# Mutating a nanobody against a bacterial YdhG-like protein

The starting design was a nanobody modelled against a largely helical surface of a bacterial YdhG-like domain-containing protein. All structures and binding outcomes described here were computed, not measured.

Target sequence: MNASLIIDDIIANLADWRGIMFASIRRIIHDADSEIIEELKWMGTPVWSHNGIVCLAKAFKDKVKITFPNGASLSDPNKIFNAELGGKQWRAIDIYKDDKINENSLKMLIQSTVNYNSAKLKAGKTKGTIKNKSSK

Starting nanobody: QVQLVESGGGLVQAGGSLRLSCAASGFTYRPDVMAWYRQAPGKEREWVAAIYIKRGVTKYADSVKGRFTISRDNAKNTVYLQMNSLKPEDTAVYYCYVISKGDYWGQGTQVTVSA

Structure prediction before any mutation:
């Protein structure tokens, strides 16, 4: 199963502006990080990953939502997160009809999530290395 | 460098037809989406029609369904909007929009529909 082909279909089957917005979001995500891969999780939800989940996106009746599962751990100086603000870890961007994406701010969040994932991976490797050397 | 050039706007009587063209040049990659937007005076820019290139799927805003047809010429990277049965409420500046390696907008072309 090719996740990218299914995401193509999800976008093209949207009846209105949400398809255009979703396509733009997808382009921005890949423009922010050339190593991001596309997946489907949670019964068909589009997910973008690099060393773990970066973000996911879903179209709703009146909005397109981008969700960052580690969003609470990210700096958001431009306050582009506007949903899930009470969550412990998740943050989201709800985009309504006629909203404009701040492309640079979204790219920065994508890159910040990738850096967060990579730092967690490196921290795990360093802890494992130190642990092994300590057992000598 | 990417350029989008719209043409085909003008003044037309209600019930008439116009065909808009958007010539896209400077693209080295196949566009993902080619679309038309419009903006009437004092209103926000609104989506009109789109073609999703990979799947060949066309979509239309409810206000233009059955009257407008989006199409493209793959060889020239040109998108068209055939506008039939025009109404005064279709009066707006029409913008071409393309998603490829970036999001690109044309300069706009004025369509005016007189009663």
């Amino acid at each position: 199963m090719n996740a990218s082909l299914i995401i193509d279909d999800i976008i093209a089957n949207l009846a209105d502006w949400r398809g255009i917005m979703f396509a733009s979001i997808r382009r921005i995500i890949h423009d922010a990080d050339s190593e991001i891969i596309e997946e489907l999780k949670w019964m068909g939800t589009p997910v973008w990953s690099h060393n773990g989940i970066v973000c996911l996106a879903k179209a709703f009746k009146d909005k397109v939502k981008i969700t960052f599962p580690n969003g609470a751990s990210l700096s958001d100086p431009n306050k582009i997160f506007n949903a899930e603000l009470g969550g412990k870890q998740w943050r989201a961007i709800d985009i309504y009809k006629d909203d404009k994406i701040n492309e640079n701010s979204l790219k920065m969040l994508i890159q910040s999530t990738v850096n967060y994932n990579s730092a967690k991976l490196k921290a795990g490797k360093t802890k494992g290395t130190i642990k092994n050397k300590s057992s000598k | 460098q990417v350029q989008l050039v719209e043409s085909g706007g003008g003044l037309v009587q209600a019930g008439g037809s116009l065909r808009l063209s958007c010539a896209a040049s400077g693209f080295t990659y196949r566009p993902d989406v080619m679309a038309w937007y419009r903006q009437a005076p004092g209103k926000e820019r609104e989506w009109v029609a789109a073609i999703y290139i990979k799947r060949g799927v066309t979509k239309y805003a409810d206000s233009v369904k059955g009257r407008f047809t989006i199409s493209r010429d793959n060889a020239k990277n040109t998108v068209y909007l055939q506008m039939n049965s025009l109404k005064p409420e279709d009066t707006a500046v029409y913008y071409c929009y393309v998603i490829s390696k970036g999001d690109y907008w044309g300069q706009g072309t004025q369509v005016t529909v007189s009663a």

Positions are numbered sequentially along each chain, without an antibody numbering scheme. In the nanobody's CDR2, K54 and R55 formed salt bridges with target D8 and D9, while Y52 lay against target I11, A12 and G19. Nanobody A50 and Y97 met target I20. In CDR3, I99 rested on target A23, S24 and R27, beside the nanobody's D103. Each variant was built on and compared with the current lead, the best design up to that point.

## 1. Position 103

Mutating D to E at position 103 in CDR3 increased predicted affinity, making this variant the current lead. Both residues hydrogen-bonded to target S24 and formed a salt bridge with target R27, despite the like charge of the target's own E103 nearby. Glutamate also packed against S24 and R27, suggesting that its extra methylene improved the fit.

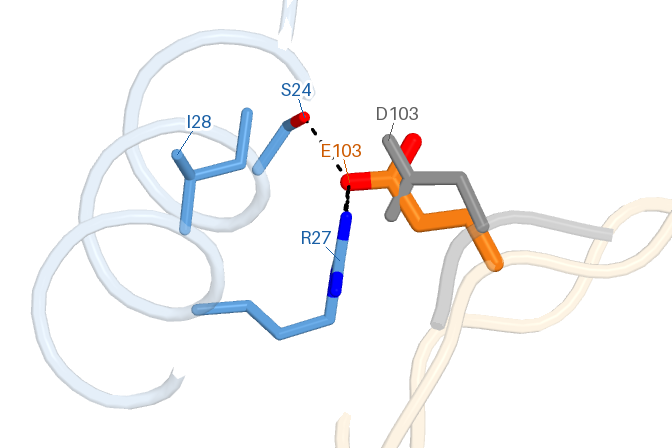
D to E at position 103 near target S24, R27 and I28, with the old side chain gray, the new one orange and target residues blue. Here and below, any dashes link polar atoms that lie close in one sampled model; the description keeps to bonds found in a majority of the models.

## 2. Position 101

With K to R at position 101 in CDR3, predicted binding was much weaker. The lysine had only grazed target R27, and the variant had no reliable pose. A bulkier cation may sit poorly beside that arginine.

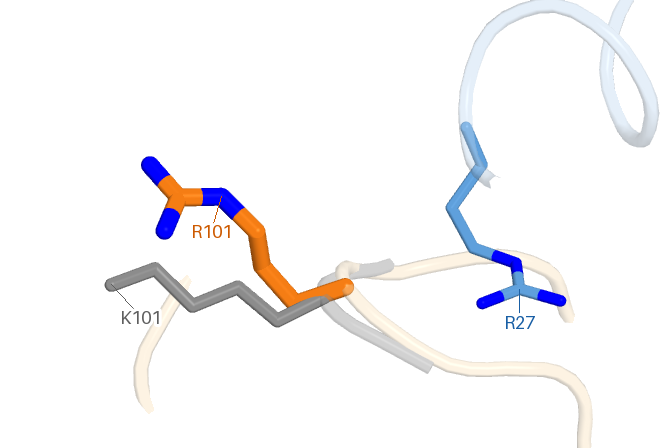
K to R at position 101, with target R27.

## 3. Position 100

S to Q at position 100 in CDR3 was predicted to be very harmful. Serine made only marginal contact with target R27, and the variant could not be placed confidently. The contacts left this loss unexplained.

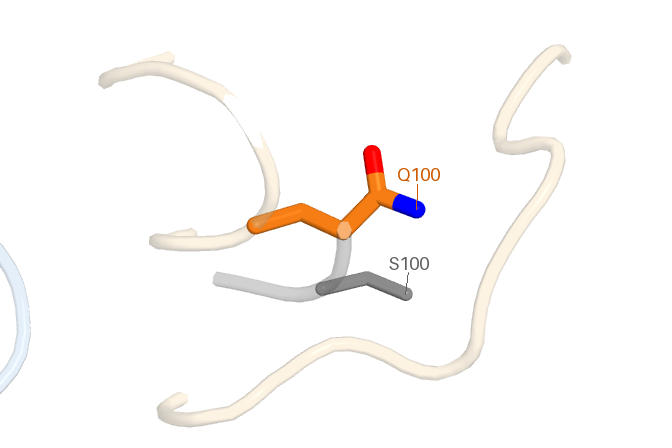
S to Q at position 100, with no target residue close enough to draw.

## 4. Positions 35 and 59

Combining A to S at position 35 in CDR1 with K to P at position 59 in CDR2 decreased predicted affinity. Residue 35 brushed target I20 in either form. Lysine had lain along target N13, L14 and A15, whereas proline reached only A15. That smaller footprint may have mattered, although the mutations were not separated.

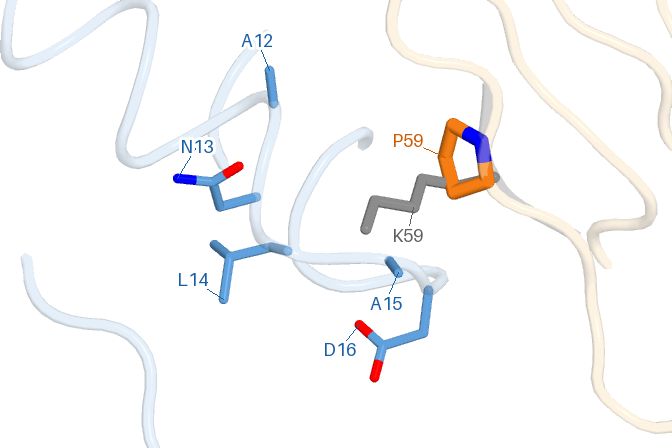
K to P at position 59, with target A12, N13, L14, A15 and D16.

## 5. Positions 52 and 99

Y to L at position 52 and I to Y at position 99 together made predicted binding far weaker, with no dependable pose. Leucine could not reproduce the hydrogen bond from Y52 to the backbone of target I20. A tyrosine at 99 may also have crowded target A23, S24 and R27, where isoleucine had fitted.

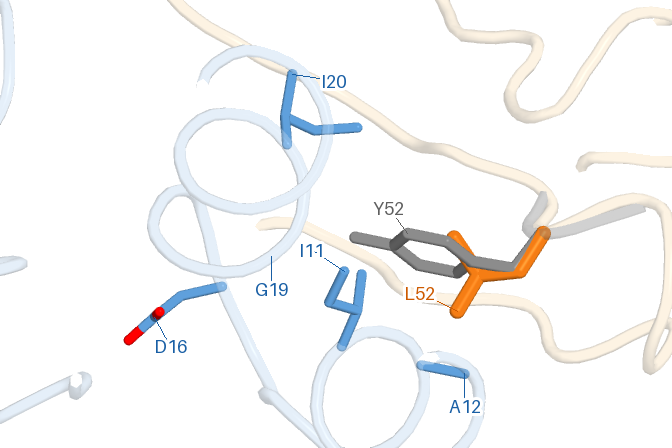
Y to L at position 52, laid onto the earlier pose, with target I11, A12, D16, G19 and I20.

## 6. Positions 52 and 55

When Y to I at position 52 accompanied R to L at position 55, predicted affinity fell sharply. The arginine had paired with target D9, hydrogen-bonded to the backbone of L5 and rested on A12. The pose became uncertain, but neither aliphatic replacement could supply its predecessor's polar interactions.

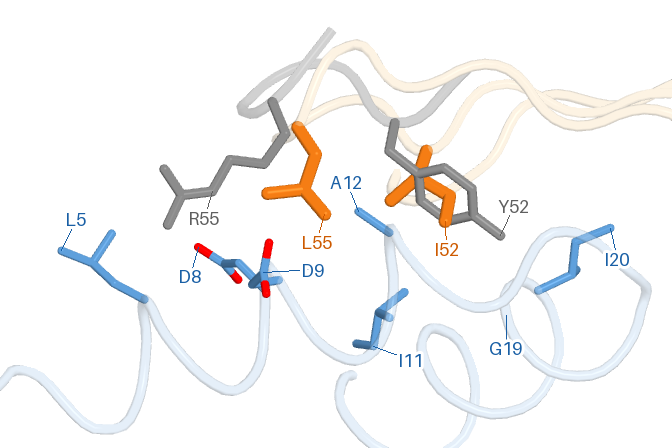
Y to I at position 52 and R to L at position 55, with target L5, D8, D9, I11, A12, G19 and I20.

## 7. Position 33

V to Y at position 33 in CDR1 greatly weakened predicted binding. Valine had sat just within reach of target I20 and A23. There may have been no room for an aromatic ring, though no trustworthy pose emerged to show this.

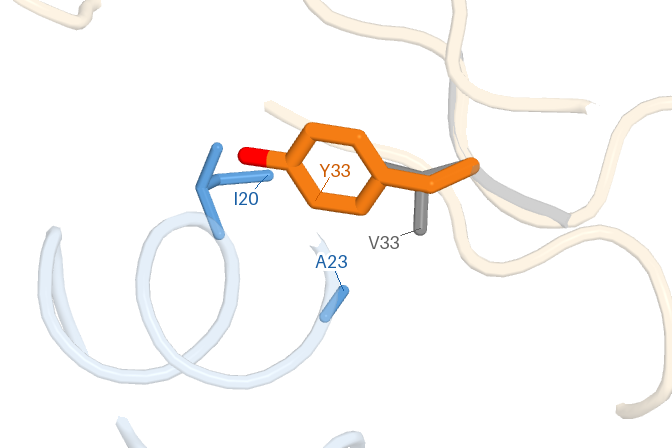
V to Y at position 33, laid onto the earlier pose, with target I20 and A23.

## 8. Position 97

For Y to L at position 97 in CDR3, the predicted decrease in affinity was large. Tyrosine had packed against target I20, and the variant's placement was unresolved. Since leucine is also hydrophobic, the ring's reach or flat shape probably mattered.

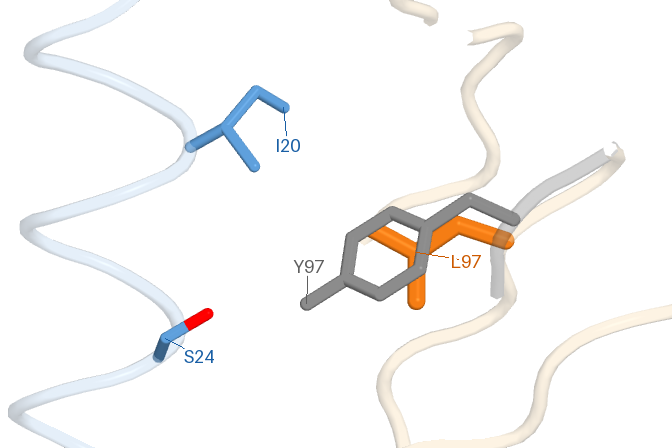
Y to L at position 97, with target I20 and S24.

## 9. Positions 53 and 54

I to V at position 53 and K to R at position 54, both in CDR2, strengthened predicted binding and were carried forward. Residue 53 had no lasting target contact in either form. Arginine kept the salt bridge to target D8 but approached the like-charged R26, and nanobody K59 lost contact with target A15. Arginine may pair better with the aspartate, but neither mutation was tested alone.

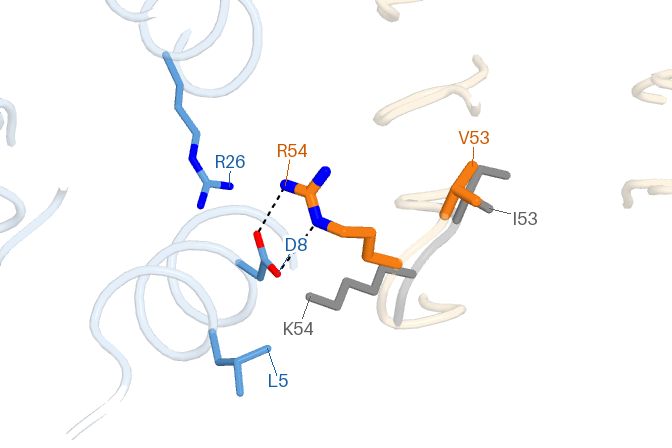
K to R at position 54 and I to V at position 53, with target L5, D8 and R26.

## 10. Positions 101 and 103

K to D at position 101, paired with E to K at position 103, was predicted to be severely harmful. No credible pose remained. The lysine at 101 had scarcely met target R27, whereas the glutamate at 103 had engaged both S24 and R27. Turning that salt bridge into repulsion is a plausible cause, though not an isolated one.

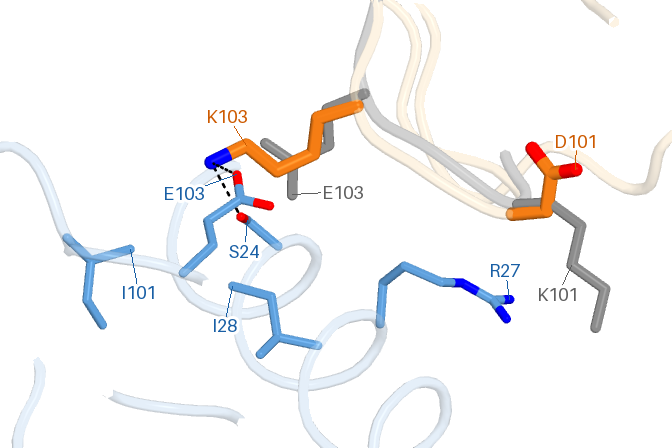
E to K at position 103 and K to D at position 101, with target S24, R27, I28, I101 and E103.

## 11. Position 55

After mutation of R to I at position 55, predicted binding was weaker. Isoleucine touched target D8 and D9 but could not keep the salt bridge to D9. Nanobody Y52 also lost its contact with target G19 and its hydrogen bond to I20, while K59 shifted from target N13 to A12. New packing of nanobody W47 on I20 apparently did not compensate.

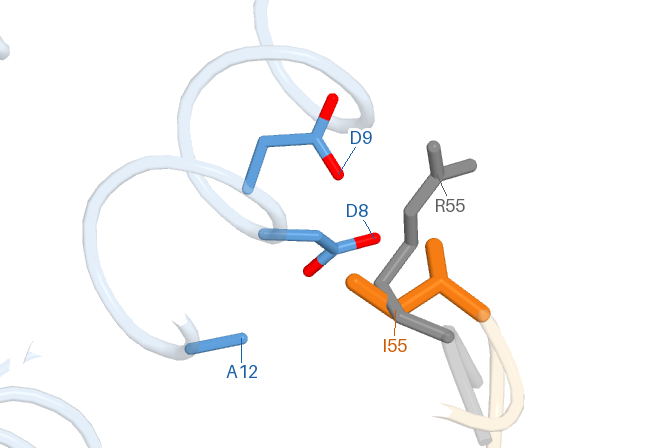
R to I at position 55, with target D8, D9 and A12.

## 12. Positions 52 and 99

Y to E at position 52 with I to T at position 99 caused a steep drop in predicted affinity and left the pose in doubt. Tyrosine had covered nonpolar target I11, A12, G19 and I20, an unlikely home for a carboxylate. Threonine offered less hydrophobic surface to target A23, S24 and R27. Either mutation could have contributed.

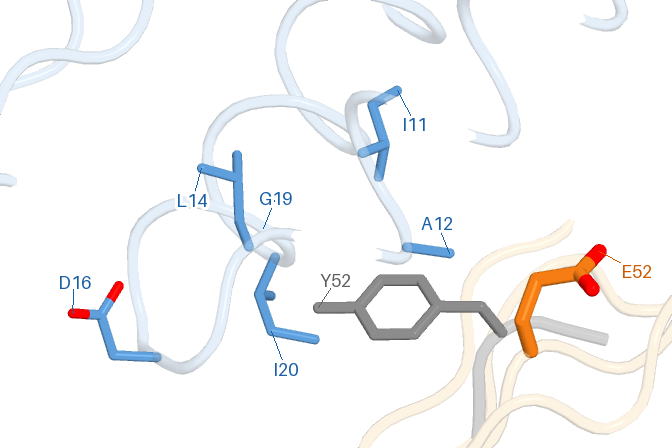
Y to E at position 52, laid onto the earlier pose, with target I11, A12, L14, D16, G19 and I20.

## 13. Position 29

Y to H at position 29 in CDR1 was predicted to be helpful and joined the current lead. Neither residue contacted the target consistently, so the interface offered no explanation.

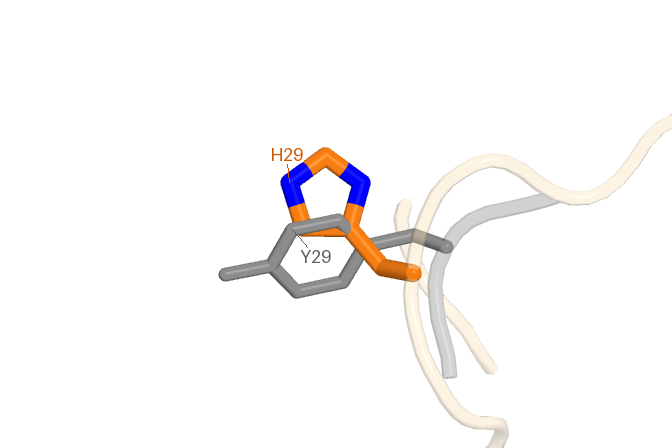
Y to H at position 29, with no target residue close enough to draw.

## 14. Positions 30 and 101

With R to E at position 30 in CDR1 and K to E at position 101, predicted affinity increased, and both were retained. Residue 30 made no sustained target contact, and residue 101 hydrogen-bonded to target R27 through backbone before and after. Nanobody R55 gained packing on target A12. Less positive charge near the target's arginines may have helped, but the individual effects were unknown.

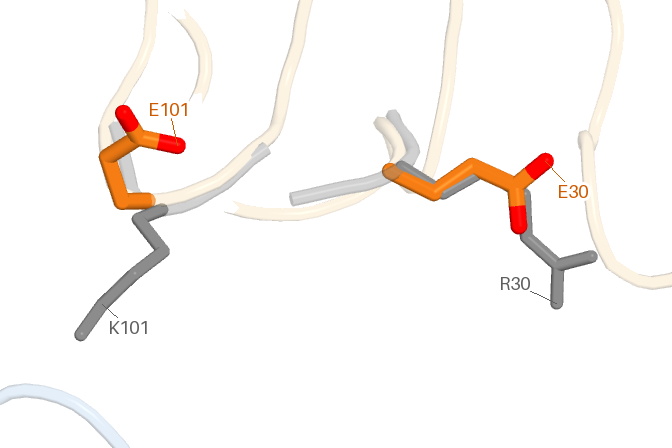
K to E at position 101 and R to E at position 30, with no target residue close enough to draw.

## 15. Positions 97 and 100

Y to L at position 97 plus S to V at position 100 left predicted binding much weaker and the pose unreliable. The ring against target I20 was gone, as was the serine that skimmed target R27. The leucine had been very harmful alone in variant 8's prediction, so valine's role could not be judged.

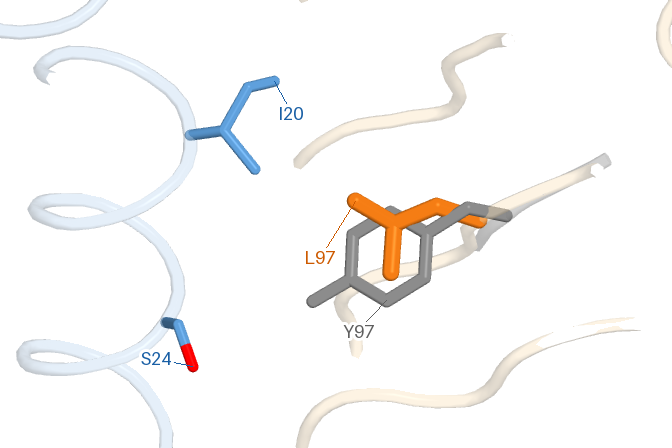
Y to L at position 97, with target I20 and S24.

## What the target favors

Variant 14 was best overall, with a confidently modelled interface and far stronger predicted binding than the start. It carried H29, E30, V53, R54, E101 and E103.

Final nanobody: QVQLVESGGGLVQAGGSLRLSCAASGFTHEPDVMAWYRQAPGKEREWVAAIYVRRGVTKYADSVKGRFTISRDNAKNTVYLQMNSLKPEDTAVYYCYVISEGEYWGQGTQVTVSA

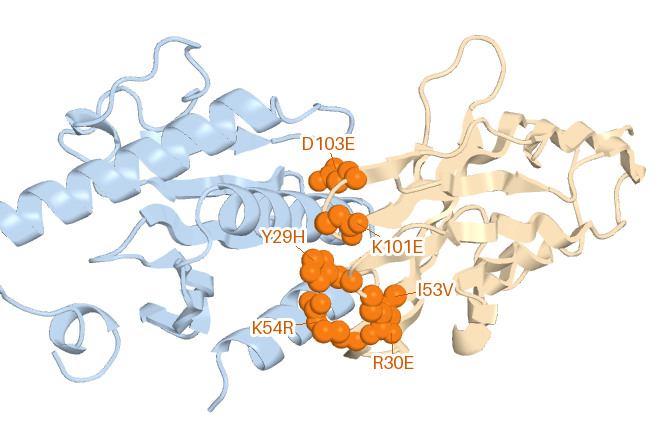
The final complex, with the target pale blue, the nanobody pale orange and mutated side chains as orange spheres.

The predictions favored a hydrophobic centre flanked by complementary charges. Target I20 was surrounded by nanobody Y37, W47, A50 and Y97, with tyrosine preferred to leucine at 97. Nanobody Y52 combined packing with a hydrogen bond to the target backbone, and I99 covered target A23, S24 and R27. Both appeared worth keeping, although they were only mutated in pairs.

On one flank, target D8 and D9 suited positive residues at nanobody positions 54 and 55. On the other, target S24 and R27 suited glutamate at 103, and glutamate was accommodated at 101. The predictions argued against tyrosine at 33, glutamine at 100, arginine at 101 and aliphatic residues at 55, and more tentatively against proline at 59 or lysine at 103.